User: How does a nanobody grip a surface where greasy side chains sit among acids and other polar groups that are costly to strip of water? My target is a regulatory protein from Streptomyces, possibly a single domain of it.

Target: MTEAPHPSGTPDVQGAQIRVFSPNAGLVDGVPVTAPPYGDIQDVVLSILQQRAQQMGGPALAAITDDRFGSTIHLLVHPDGSTEQLA

Starting nanobody: QVQLQESGGGLVQAGGSLRLSCTVSGRTDVVGAIGWFRQAAGKGREFVAAMGLLFGTTYHTDSVKGRFTISKDSAKNTMYLQMNSLKPEDTAVYYCAHANNYRGGLRNQKPDNWGQGTQVTVSS

Folding the sequences together gives this model.
């Protein structure tokens, strides 16, 4: 894997760090995330990642750790909002 | 390809309870949702309840809130809809459904996969 700078338009290889605590609580890069009334916390998190991807002009990488089960998944979120789960 | 198989429907007296099951096979989208819709005779399908798969957040339409509970048994790849305090107005064919890349607001995001449906009939 070649080391690349993080200019606008390239993927962020370090990615966002997402933690899931409960159906209504989590963190994005250490910052608490909540949903608005009648909102959906999953949509809030994915919207944040999509906005990052749009600003970068390429996919945003996220490592999502579910503290309830101690599991981690890796997700790419593209500027168009599509997603891809990595191993 | 996601395949969904409902079971647990039937005839029940008003005030009674039923538990619907949806067995899921195939690869679900980790950022998807699984939920329940229903269709009464002569009407379109309407949203009942759903669970976003990433956080496990549940959503219910107002008419069933407090009476219906959606839950998951990941070991069995099965979603449940526990229906309590049933009313004749709950009579419908109930469908399990899966949506890829769930972004909230199921009214605005059509499911990608549907089960065959299971009839629930609530008698007076």
């Amino acid at each position: 894997m070649t080391e690349a700078p993080h200019p606008s338009g390239t993927p962020d290889v370090q990615g966002a760090q997402i933690r899931v605590f409960s159906p209504n609580a989590g963190l994005v890069d250490g910052v608490p995330v909540t949903a608005p009334p009648y909102g959906d916390i999953q949509d809030v998190v994915l919207s944040i990642l999509q906005q990052r991807a749009q600003q970068m002009g390429g996919p945003a990488l996220a490592a999502i750790t579910d503290d309830r089960f101690g599991s981690t998944i890796h997700l790419l979120v593209h500027p168009d909002g599509s997603t891809e789960q990595l191993a | 390809q996601v395949q969904l198989q409902e079971s647990g429907g039937g005839l029940v007296q008003a005030g009674g309870s039923l538990r619907l099951s949806c067995t899921v096979s195939g690869r679900t989208d980790v950022v998807g949702a699984i939920g329940w819709f229903r269709q009464a005779a002569g009407k379109g399908r309407e949203f009942v309840a759903a669970m976003g798969l990433l956080f496990g957040t549940t959503y219910h339409t107002d008419s069933v809130k407090g009476r219906f509970t959606i839950s998951k048994d990941s070991a069995k790849n099965t979603m449940y809809l526990q229906m309590n305090s049933l009313k004749p107005e709950d009579t419908a064919v109930y469908y399990c459904a899966h949506a890829n890349n769930y972004r909230g607001g199921l009214r605005n995001q059509k499911p990608d996969n549907w089960g065959q449906g299971t009839q629930v009939t609530v008698s007076s």

Reply: It needs nonpolar groups against the greasy parts and hydrogen bond partners for the polar ones. Here the target offers a helix carrying I41, Q42, D43, V45, L46 and S47, flanked by loops and by strands bearing V20, I64, I73 and L75. Numbering runs sequentially along each chain, with no antibody scheme. All structures and outcomes here are computed predictions, and real binding may differ.

User: What does F to Y at position 55 do? This CDR2 ring nestles among the target's V20, P23, I41, Q42 and V45, and its backbone hydrogen bonds to R68.

Reply: Predicted binding is sharply reduced, and the variant has no reliable docked position. The added hydroxyl probably fits poorly in such a nonpolar pocket.

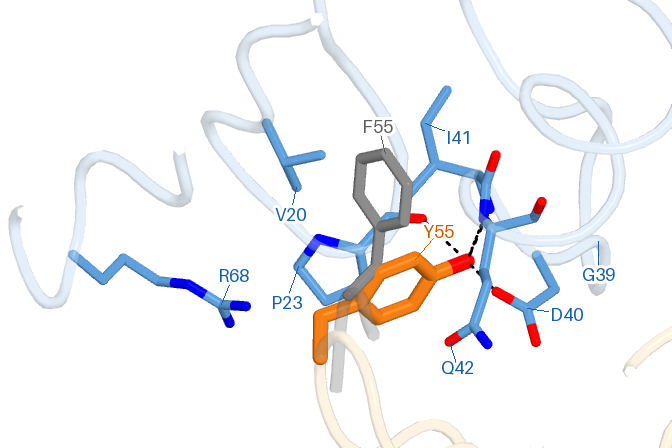
F to Y at position 55 near target V20, P23, I41 and Q42, with the old side chain gray, the new one orange and target residues blue. Throughout, dashed lines are the polar contacts of just the one model drawn; the description keeps to bonds found in a majority of the models.

User: And Y to F at position 59? This CDR2 tyrosine rests against the target's D40 and hydrogen bonds to it.

Reply: Predicted binding is essentially unchanged, so the starting sequence remains the working design. The ring still meets D40 without the hydrogen bond, which suggests the hydroxyl contributes little. The backbone of binder G104 switches partners from target D40 to D43.

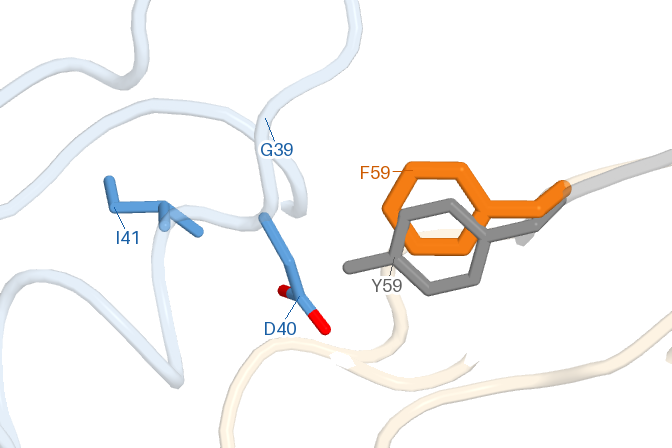
Y to F at position 59, with target G39, D40 and I41.

User: What about R to L at position 103, in CDR3? The arginine forms a salt bridge with target D43, lies against L46 and hydrogen bonds to S47 and Q50.

Reply: The modelled interaction gets much weaker. Leucine ends up against target G39, and binder V30 loses hold of target I73 and Q85. Without a charged, hydrogen bonding tip on this side chain, the nanobody apparently settles differently.

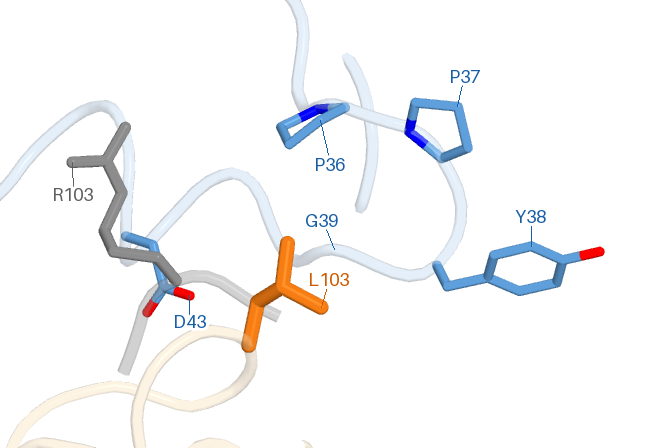
R to L at position 103, with the old binder laid onto the new pose near target Y38, G39 and D43.

User: How does G to F at position 32 fare? This CDR1 glycine only grazes target Q42.

Reply: It underperforms badly in silico, with no dependable pose. A large ring may crowd the interface or distort the loop.

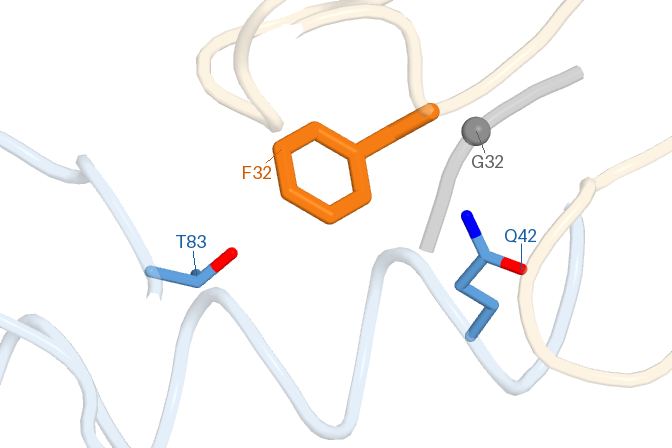
G to F at position 32, with target Q42 and T83.

User: In CDR3, Y102 hydrogen bonds through its backbone to target Q42. What happens with Y to V at position 102?

Reply: Predicted binding is reduced. Valine only brushes Q42 and D43, and binder G104 loses its backbone bond to target D40. Side chains influence backbone shape, so the branched valine may shift this stretch of loop.

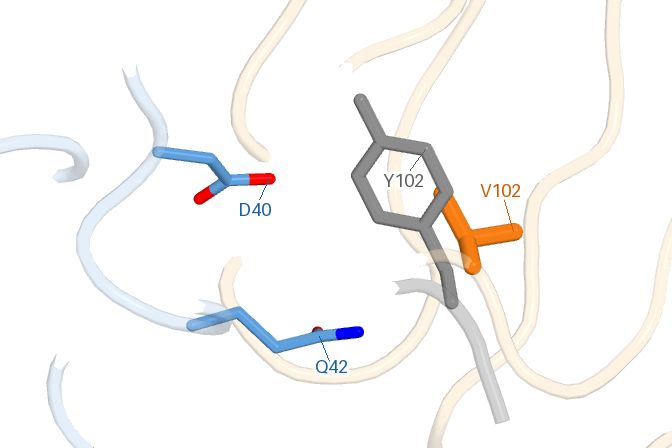
Y to V at position 102, with target D40 and Q42.

User: What about V to L at position 30? This CDR1 valine sits against I73 and Q85 on the target's strands.

Reply: The variant falls far behind in silico, and its placement is uncertain. Leucine's branching may fit awkwardly here, though the contacts give no clear explanation.

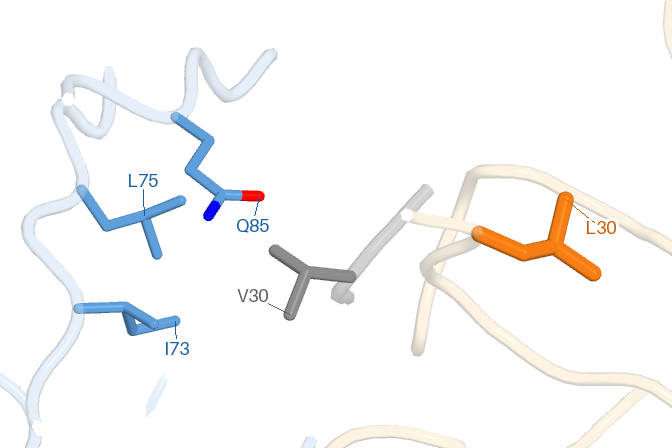
V to L at position 30, with the variant laid onto the earlier design's pose near target I73, L75 and Q85.

User: And F to M at position 55, replacing the ring held among target V20, P23, I41, Q42 and V45?

Reply: Predicted binding drops steeply, and no convincing complex emerges. Methionine is nonpolar but flexible, so the pocket seems to need phenylalanine's flat, rigid shape as well as its greasiness.

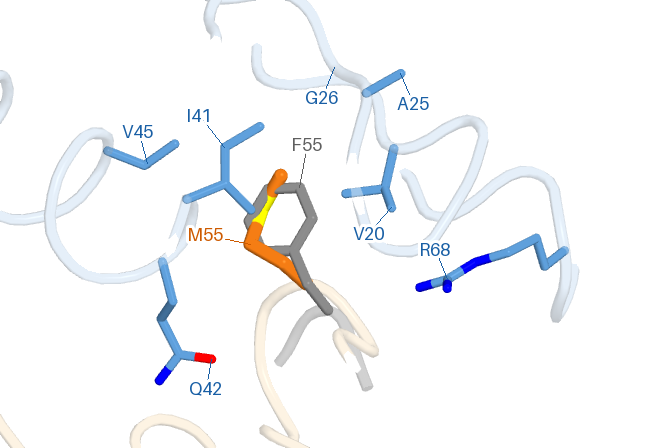
F to M at position 55, with target V20, I41, Q42 and V45.

User: Next door in CDR2, G56 lightly touches target P23. What does G to W at position 56 do?

Reply: The modelled interaction becomes far weaker, with no trustworthy pose. A bulky hydrophobic group may disturb the loop that presents binder F55.

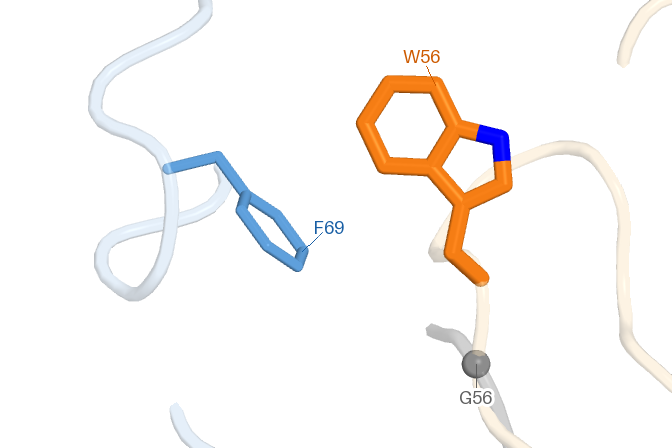
G to W at position 56, with target F69.

User: How about Y to W at position 59, where tyrosine leans on and hydrogen bonds to target D40?

Reply: This mutation greatly reduces predicted binding. Tryptophan still touches D40, but CDR3 loses hydrogen bonds from binder N101 to target G81, R103 to Q50 and G104 to D40. The larger ring plausibly nudges that loop out of place.

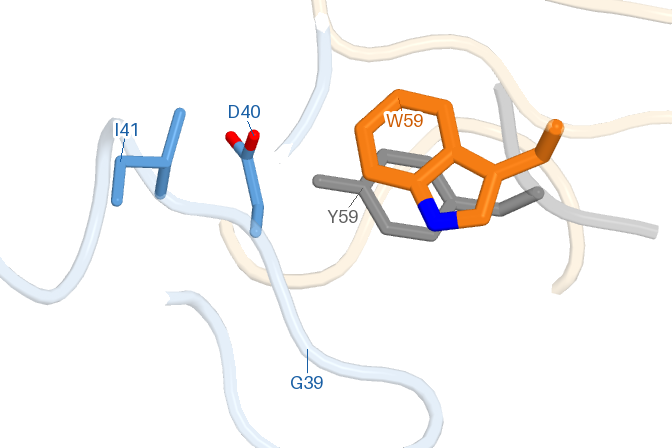
Y to W at position 59, with target G39, D40 and I41.

User: What about R to Y at position 103, replacing the arginine that engages target D43, L46, S47 and Q50?

Reply: It underperforms by a wide margin in silico and cannot be placed reliably. Tyrosine can hydrogen bond but forms no salt bridge, which points to the positive charge as important.

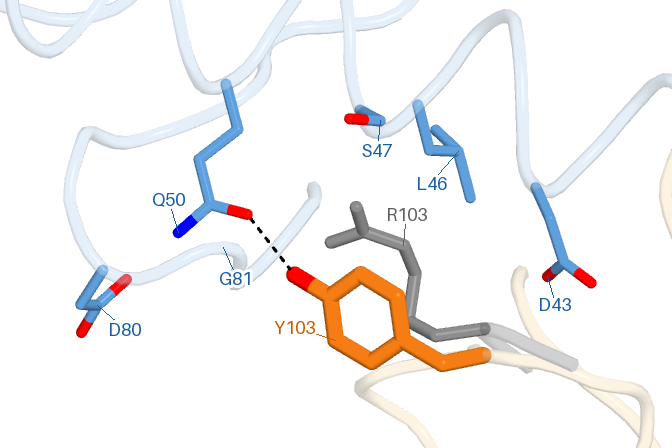
R to Y at position 103, with target D43, L46, S47 and Q50.

User: D29 in CDR1 makes only glancing contact with target T83. How does D to P at position 29 do?

Reply: Predicted binding is heavily reduced, and the docking is unresolved. With so little contact to lose, the likelier cause is proline restricting the loop's backbone.

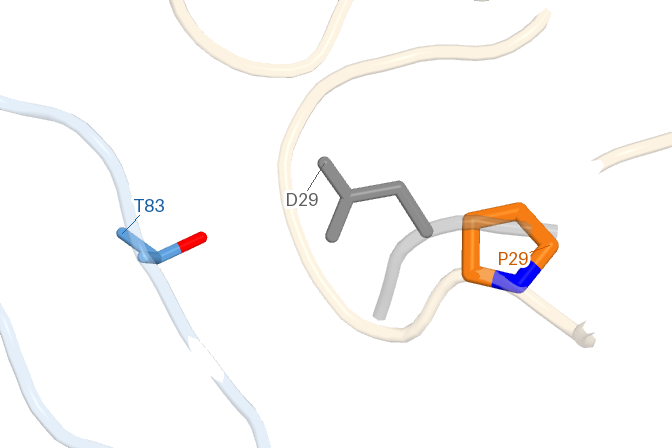
D to P at position 29, with target T83.

User: And Y to I at position 59, replacing the ring and hydroxyl that meet target D40?

Reply: Predicted binding is improved, and this variant becomes the working design. Isoleucine itself makes no lasting contact with the target. Binder Y102 now rests against target Q42 and G104 bonds to D43 instead of D40, while hydrogen bonds from binder L54 to target Q42 and N101 to G81 disappear. Since phenylalanine is neutral and tryptophan harmful, a smaller side chain may give CDR3 room to settle.

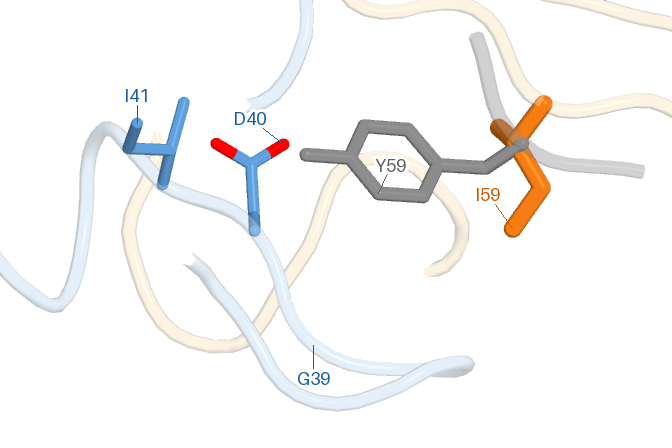
Y to I at position 59, with target G39, D40 and I41.

User: With I59 in place, what does G to L at position 56 do? The glycine now skims target P23 and R68.

Reply: The modelled interaction is much weaker. Leucine finds no stable partner, binder F55 and T57 both lose target P23, and binder V30 loses a backbone bond to target Q85. Binder N101 regains its bond to target G81, evidently without compensating. As with tryptophan, hydrophobic bulk seems to unsettle CDR2.

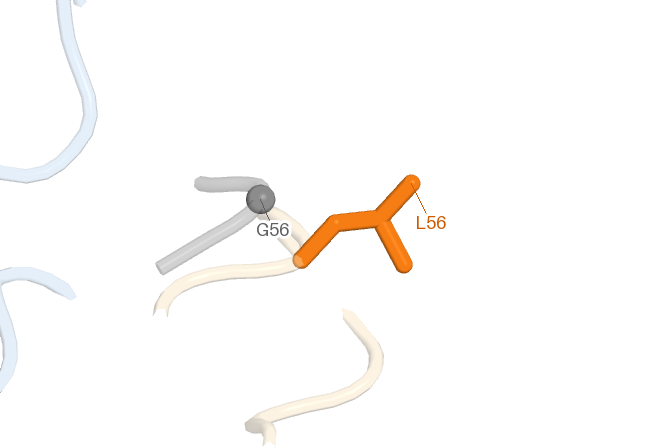
G to L at position 56, with no target residue close enough to be drawn.

User: What about R to E at position 103? In the working design, the arginine pairs with target D43, touches L46 and hydrogen bonds to S47.

Reply: Predicted binding falls drastically, leaving no credible pose. Glutamate would put a negative charge beside D43, probably turning attraction into repulsion.

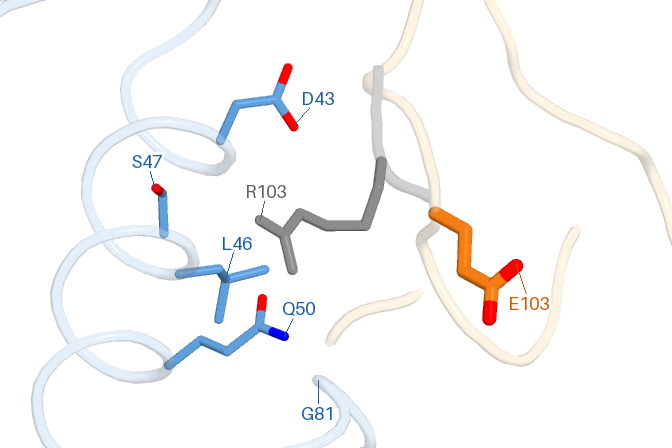
R to E at position 103, with target D43, L46 and S47.

User: How does F to Y at position 55 fare alongside I59? The ring still sits among target V20, P23, I41, Q42 and V45.

Reply: Again it severely underperforms in silico, with no well-defined complex. The pocket appears to reject the hydroxyl in either background.

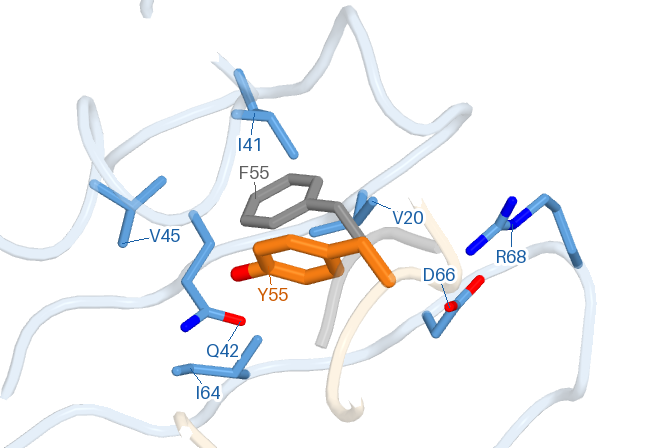
F to Y at position 55, with target V20, I41, V45 and I64.

User: And Q to L at position 109? This CDR3 glutamine has no persistent contact with the target.

Reply: The modelled interaction gets stronger, so L109 joins I59 in the working design. Leucine does not engage the target either, although binder L54 gains a backbone hydrogen bond to target R68. The effect is presumably indirect, and the contacts do not reveal how it arises.

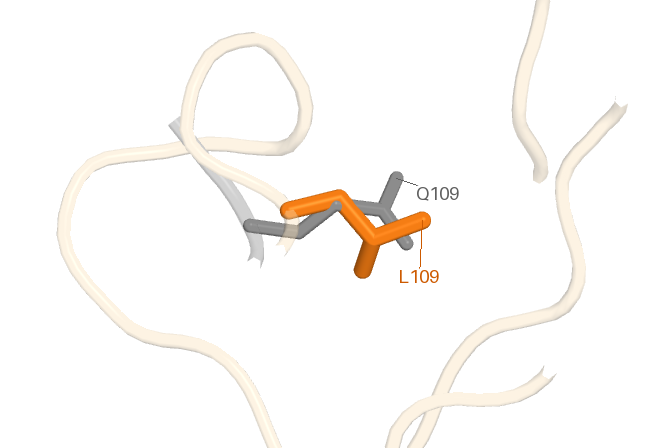
Q to L at position 109, with no target residue close enough to be drawn.

User: What does V to K at position 30 do? The valine lies against target I73 and Q85, with a backbone hydrogen bond to Q85.

Reply: It outperforms the working design in silico and is carried forward with I59 and L109. Lysine keeps the I73 contact and the backbone bond but no longer lies against Q85, and binder V31 loses target L46. These changes do not explain the gain. Perhaps lysine's unbranched chain can cover I73 with its charge in water, an option leucine lacks, although leucine was tried in an earlier background.

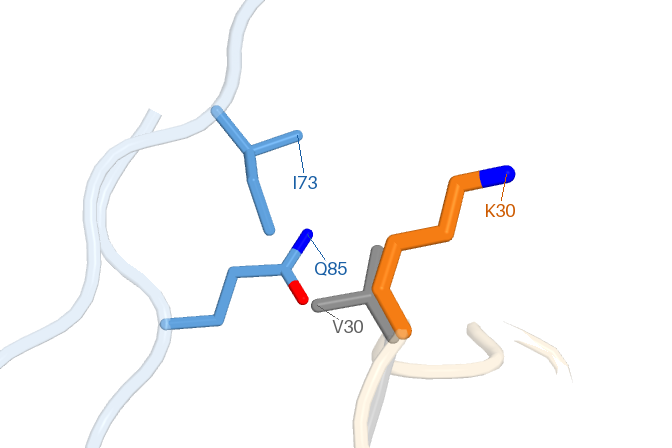
V to K at position 30, with target I73 and Q85.

User: How about G to V at position 104, where the CDR3 backbone hydrogen bonds to target D43?

Reply: Predicted binding is greatly reduced. Valine makes no sustained contact, and the backbone bonds from binder Y102 to target Q42 and G105 to D43 vanish. New contacts appear, including binder N101 with target T83 and R103 with Q50, so the loop seems to rearrange. Glycine probably permits a turn that points backbone NH groups at D43.

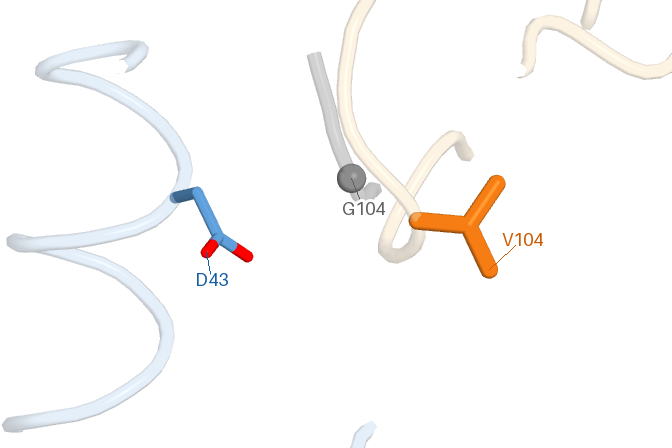
G to V at position 104, with target D43.

User: And G to E at position 56, the glycine that skims target P23 and R68?

Reply: Predicted binding stays about level, and the working design keeps glycine. Glutamate only grazes target P23, R68 and F69. Glycine is therefore not essential here, and a flexible, charged side chain may be tolerated because it can face water.

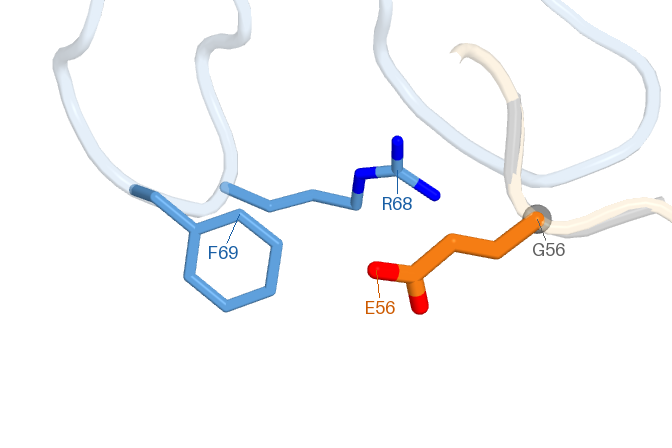
G to E at position 56, with target R68 and F69.

User: Which design comes out best overall, and what does this target want?

Reply: The best carries Y to I at position 59, Q to L at position 109 and V to K at position 30. It far outperforms the start in silico, with a confidently predicted interface.

Final nanobody: QVQLQESGGGLVQAGGSLRLSCTVSGRTDKVGAIGWFRQAAGKGREFVAAMGLLFGTTIHTDSVKGRFTISKDSAKNTMYLQMNSLKPEDTAVYYCAHANNYRGGLRNLKPDNWGQGTQVTVSS

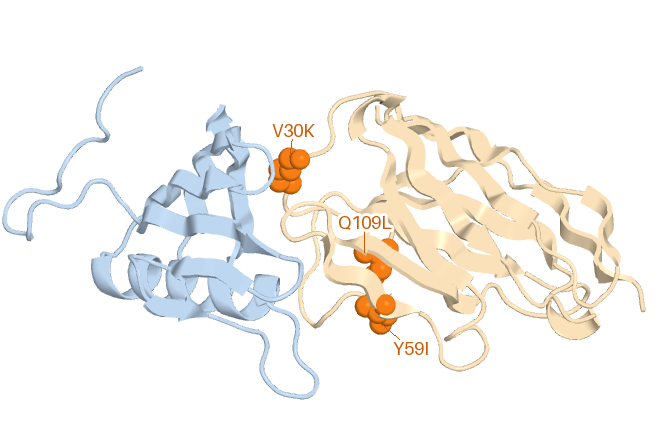
The whole final complex, with the target pale blue, the binder pale orange and side chains that differ from the start as orange spheres.

Reply: The predictions favor phenylalanine at binder position 55, filling the pocket around target V20, P23, I41 and V45, and arginine at 103, pairing with target D43 beside L46 and S47. They favor tyrosine over valine at 102, where it ends up engaging target D40 and Q42, and glycine at 104, whose backbone joins that of G105 in bonding to D43. On the target's strands, binder K30 meets I73 and Q85 while V31 covers L75. Away from direct contact, isoleucine is preferred to an aromatic ring at 59, and leucine to glutamine at 109.

The changes they disfavor in the binder are tyrosine or methionine at 55, loss of the positive charge at 103, valine at 104, bulky hydrophobic groups at 32 or 56, tryptophan at 59, leucine at 30 and proline at 29. Overall, they favor keeping the aromatic anchor, the salt bridge and the backbone hydrogen bonds intact while tuning the residues around them.